The target is a glycosyltransferase family 2 protein from Lactiplantibacillus.

Target sequence: MPVVSMIMPAFNSEKTIQSSIDSVVNQSFRDLELIIVDDGSTDRTKEIINQNLQQDPRIKFIQVHQAGPGGAKNVGIDHAQGQYIGFIDSDDLLDVDFITAGVERLQAGADCVIYDYIRFNQQEEIHNTVGDTPFTAFPATWKKLYRSELWTGIRFPDE

Starting binder: MSKEEEERLNFILSVALEPEGLKRAFLEIAEKYGYKEANRRLSEFLAEYNIAFIPLKEREEENQ

The structures and binding effects below may be plausible, but all are computed rather than measured.

With F26Y+I54Y, predicted binding goes down. In the starting binder, F26 rests against target W142, while I54 pairs its strand backbone with target I114 and D116 and packs against target A101, R105, V113 and Y115. The mutant cannot be placed reliably. Tyrosine may be too bulky or polar at one of these sites, but the two effects can't be separated.

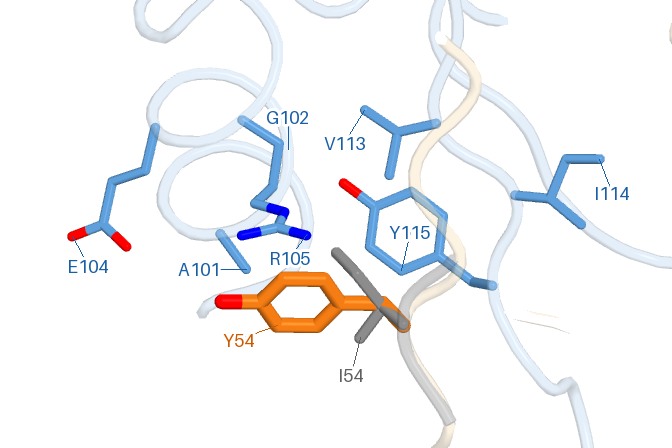
I54Y near target A101, R105, V113 and Y115, with the old side chain gray, the new one orange and target residues blue. In every panel, a dashed line is a polar contact in that particular model; the text counts only contacts that most of the models share.

The binder with E20F+L56K should bind less avidly than the running best, still the starting design. E20 on helix 2 only grazes target F138, whereas loop residue L56 lies against target D116 and I118. No dependable complex emerges, so it is only a guess that lysine's charge is a poor substitute for that packing.

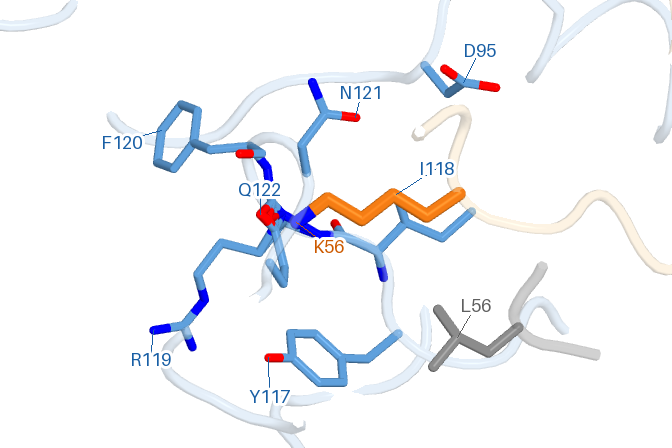
L56K laid onto the earlier design's pose, near target Y117, I118 and R119.

If the binder takes on L17F+L27E+N50H, its engagement will likely be enhanced, making this the running best. On helix 1, L17 touches only target F156, but F17 also reaches W151 and R155, plausibly a better match for that aromatic patch. The other changes look unhelpful: E27 gives up packing on target F138 and sits near the like-charged target D116, while H50 keeps its backbone pairing with target D111 but loses asparagine's other hydrogen bonds. Elsewhere, binder R59 gains contact with target D116, and binder A16, P19 and K23 lose contacts. No single mutation can claim the gain.

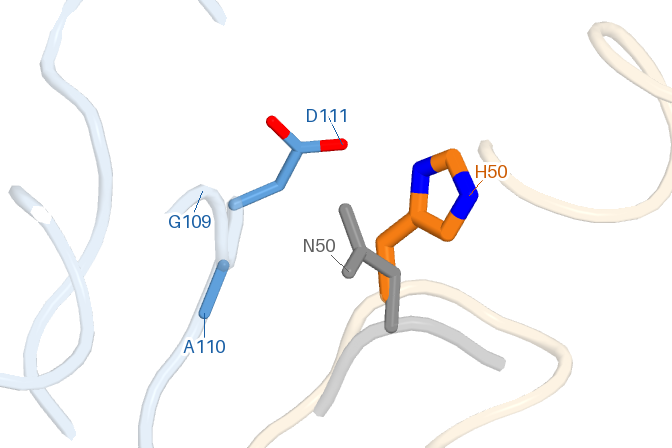
N50H beside target G109, A110 and D111.

Here's the takeaway for F17G+F26L: predicted binding deteriorates sharply. Glycine removes the ring that covers target W151, R155 and F156, and tends to destabilize helices. Leucine replaces the ring lying against target D116 and W142. The mutant's placement is uncertain, but losing aromatic packing at both sites is a reasonable explanation.

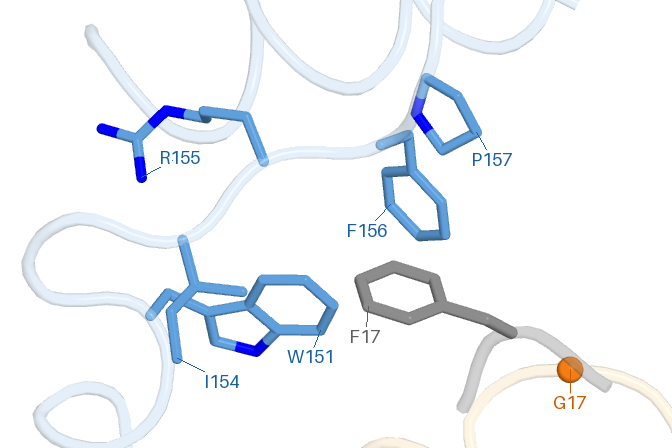
F17G with target W151, I154, R155, F156 and P157.

What happens to modelled binding with A16S+I54E+L56I is that it goes down. Binder S16 gains a hydrogen bond to target Y146, E54 forms a salt bridge with target R105, and I56 adds target Y117. However, E54 no longer packs on target V113. The new polar contacts may not repay the cost of stripping water from serine and glutamate.

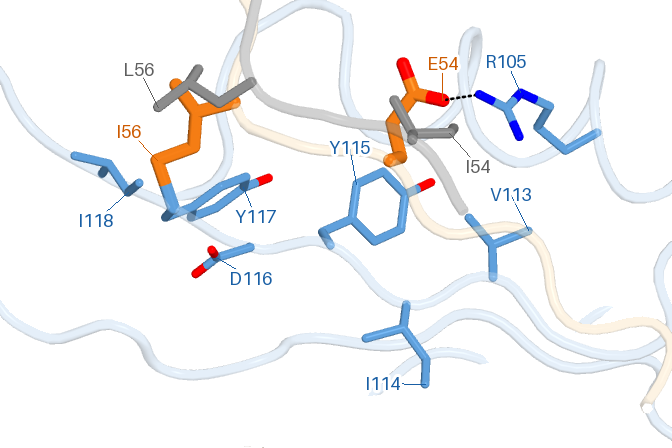
I54E+L56I with target R105, V113, Y115, Y117 and I118.

The R8N+A52I mutant should bind far less avidly than the running best. R8 has no stable target contact by this point, while A52 packs against target R105 and pairs its backbone with target C112 and I114. I suspect isoleucine is too large to let the strands sit together, though there is no trustworthy structure to check, and R8N may contribute.

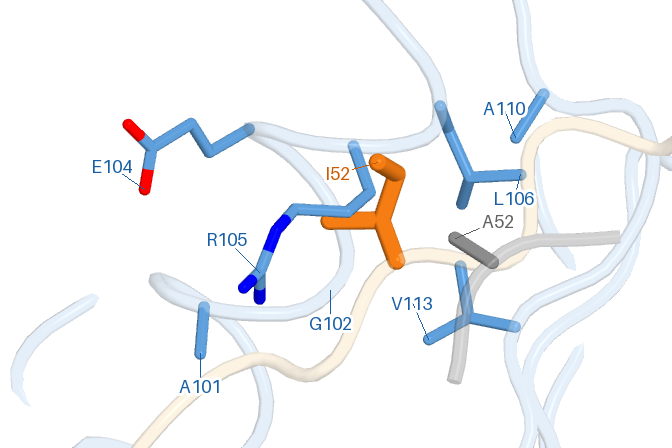
A52I laid onto the earlier design's pose, near target R105, A110 and V113.

With V15F+H50N+F53L, engagement will likely be severely impaired. In the running best, V15 just brushes target I114 and K144, H50 sits on target D111, and strand residue F53 spans target I114, D116 and W142. The mutant has no clear binding mode. Crowding at 15 and the loss of either ring are all possible causes.

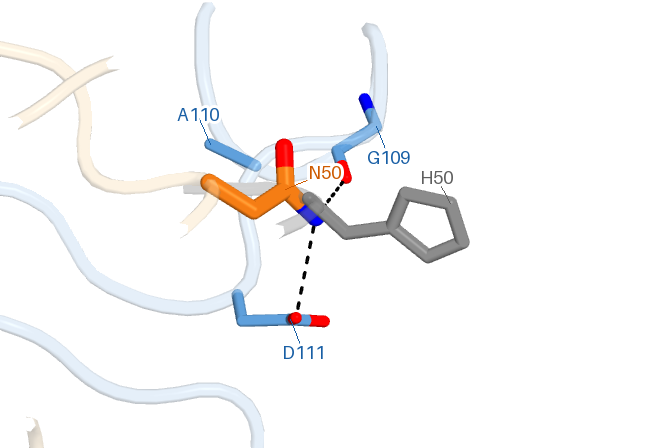
H50N next to target G109, A110 and D111.

The takeaway for L13F+I51L+R59K is that computed binding deteriorates badly. Beforehand, L13 touches target I154, I51 packs on target C112 and I114, and R59 forms a salt bridge with target D116. Leucine favors strands less than isoleucine, and lysine cannot reproduce arginine's hydrogen bonding, but without a reliable complex the cause stays open.

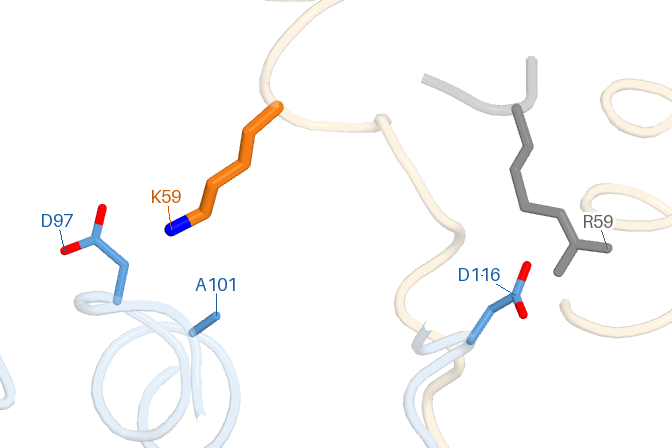
R59K laid onto the earlier design's pose, with target D97, A101 and D116.

With L13K+R59M, binding is predicted to go down. K13 still touches target I154 but brings a charge to a hydrophobic patch, and M59 loses the salt bridge to target D116 without finding another partner. Either could account for the drop, which comes despite new packing between binder V15 and target K144.

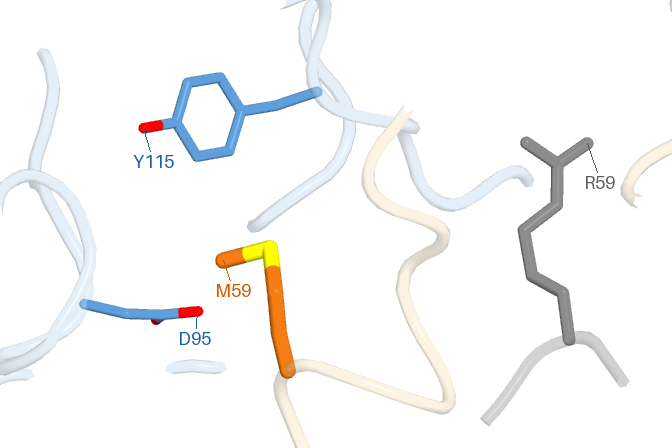
R59M with the old binder laid onto the new pose, near target D95 and Y115.

A binder carrying F53Y+R59T should bind much less avidly than the running best. Tyrosine adds a hydroxyl to the ring that meets target I114, D116 and W142, and threonine cannot make arginine's salt bridge to target D116. The new contacts are too uncertain to read, though the hydroxyl may be hard to accommodate there.

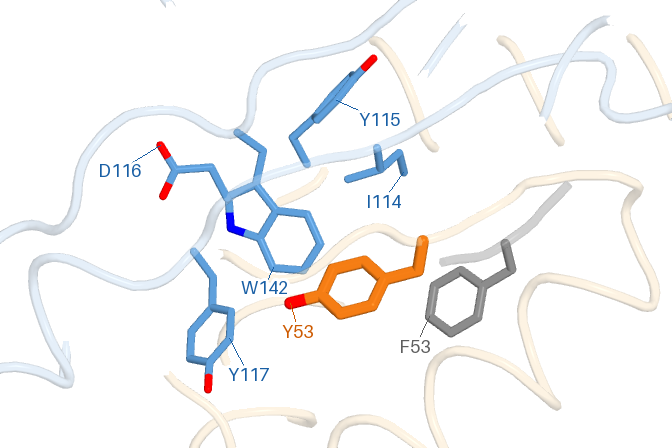
F53Y among target I114, D116 and W142.

If the binder takes on L13F+L56S, its engagement will likely be enhanced, and this becomes the running best. F13 extends helix 1's contact from target I154 to L150 and W151 as well. S56 gives up target I118 but makes a backbone hydrogen bond with target D116. Either may help. L13F also appeared alongside I51L+R59K, which suggests that those partners, or the combination, caused that earlier drop.

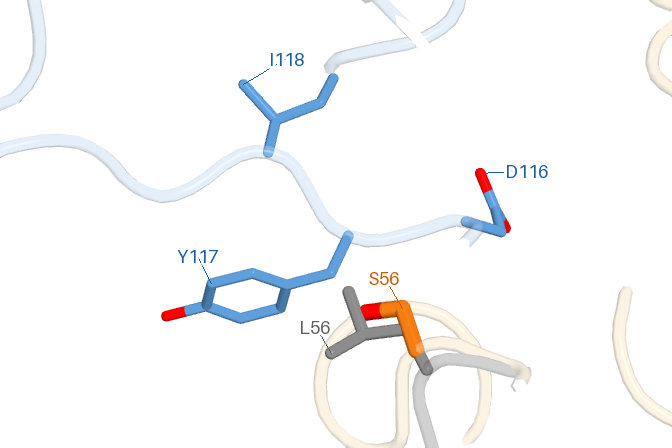
L56S alongside target D116, Y117 and I118.

Here's the takeaway for F13L+H50N: modelled binding deteriorates greatly. L13 keeps target W151 and I154 but loses L150. N50 regains hydrogen bonds to target G109 and D111, and binder L9 and L46 pick up packing too. The smaller side chain at 13 may matter, but the contacts don't explain so large a loss.

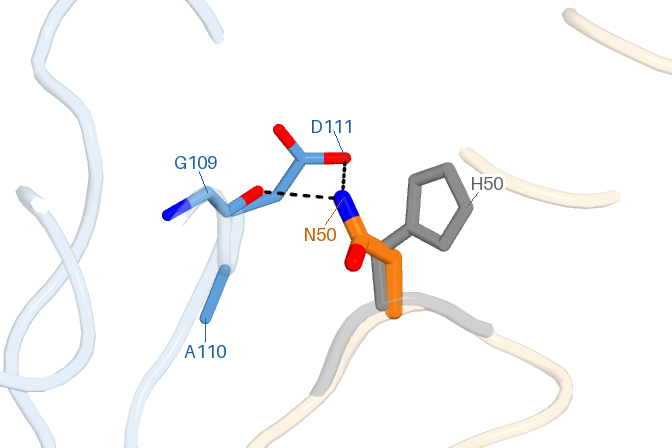
H50N and the target loop residues G109, A110 and D111.

What happens with L9S+K23I+N39S is that predicted binding goes up, giving a new running best. Like the lysine before it, I23 packs on target W142, and an uncharged hydrophobic side chain may suit that ring better. Positions 9 and 39 have little target contact before or after. Elsewhere, binder Y35 gains a hydrogen bond to target D116 and H50 gains backbone pairing with target C112, while binder F26, S56 and R59 each lose a contact with D116. The benefit could therefore be partly indirect.

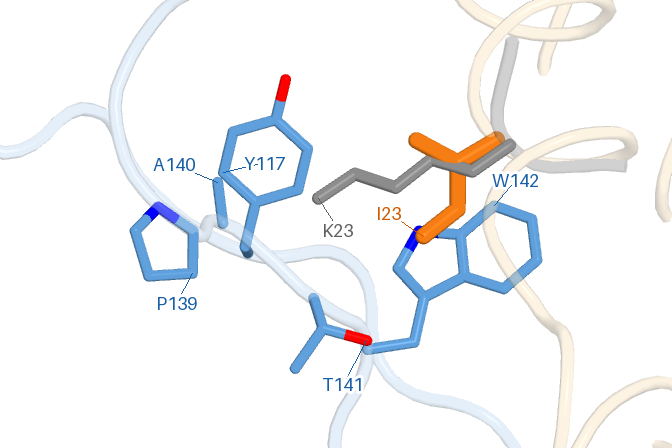
K23I near target P139, T141 and W142.

The binder with S9A+I23F+Y35F should bind far less avidly than the running best. A9 makes no lasting contact. F23 reaches target Y117 and P139 in addition to W142, but binder F53 loses its own contact with W142, perhaps displaced by the new ring. F35, on helix 3, lacks the hydroxyl that bonds to target D116. Either loss could outweigh the added packing.

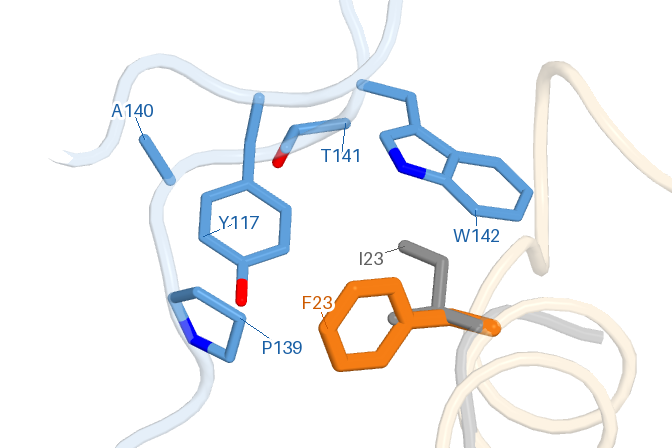
I23F with target Y117, P139 and W142.

Give the binder F17L+H50N+S56F and its engagement will likely be heavily impaired. F17 covers target W151, I154, F156 and P157, whereas L17 keeps only F156. N50 recovers its hydrogen bonds to target G109 and D111 but loses the backbone pairing with target C112. F56 adds packing on target I118, apparently too little to compensate.

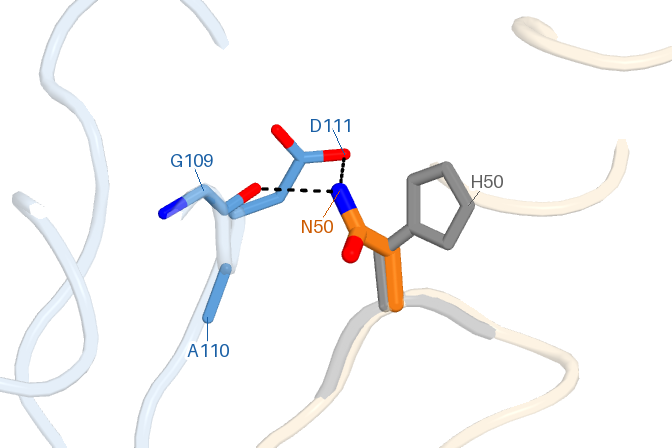
H50N shown with target G109, A110 and D111.

For F13L+V15I+A16M, the takeaway is that binding is expected to deteriorate. L13 loses target L150 and W151, I15 trades target W142 for I114 and K144, and M16 reaches target W151 while keeping Y146. Meanwhile, binder I12 loses target C112 and Y146, and H50 loses its backbone bond to C112. The larger residues at 15 and 16 may be shifting helix 1.

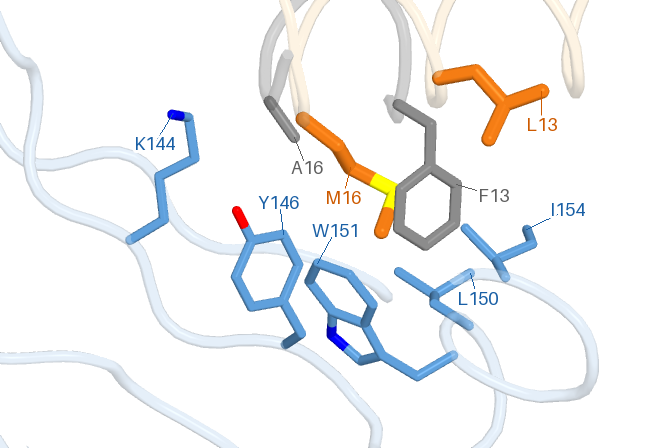
A16M+F13L with target Y146, L150, W151 and I154.

The best design overall is the one reached with L9S+K23I+N39S. It carries L9S+L13F+L17F+K23I+L27E+N39S+N50H+L56S in total and is predicted to bind far better than the start.

Final sequence: MSKEEEERSNFIFSVAFEPEGLIRAFEEIAEKYGYKEASRRLSEFLAEYHIAFIPSKEREEENQ

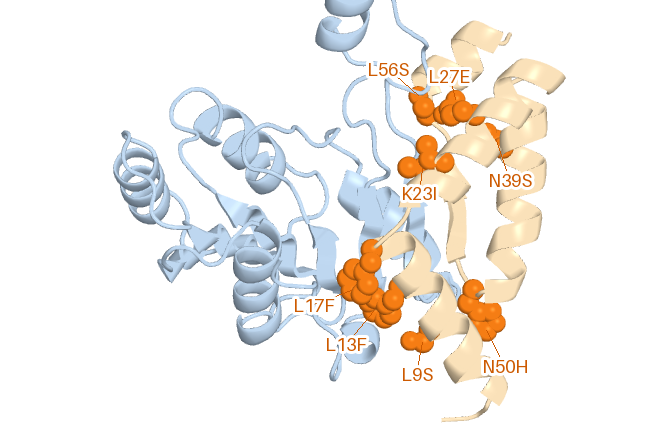
The whole final complex, with the target pale blue, the binder pale orange and side chains that differ from the start as orange spheres.

So what does this target want? The predictions favor a binder whose residues 50 to 54 pair backbone to backbone along target D111 to D116, with a small A52 and hydrophobic I51, F53 and I54. Every mutant that alters 51 to 54 fares worse. Histidine looks preferable at 50, since each return to asparagine accompanies a large drop, although it is never changed alone.

They also favor covering two hydrophobic areas. Aromatic F13 and F17 spread over target L150, W151, I154 and F156, with binder I12 and a small A16 against target Y146. Binder V15, L22, I23, F26, L42 and F53 surround target W142. For the acidic target D116, the favored partners are a hydroxyl from Y35 and a positive charge from R59.

Because the mutations come in groups, the things to avoid are inferences: shrinking the rings at 13 and 17, adding bulk at 15, 16, 23 or 52, making 53 or 54 polar, and removing the partners of target D116. Extra hydrogen bonds or salt bridges do not reliably improve predicted binding when existing packing is lost along the way.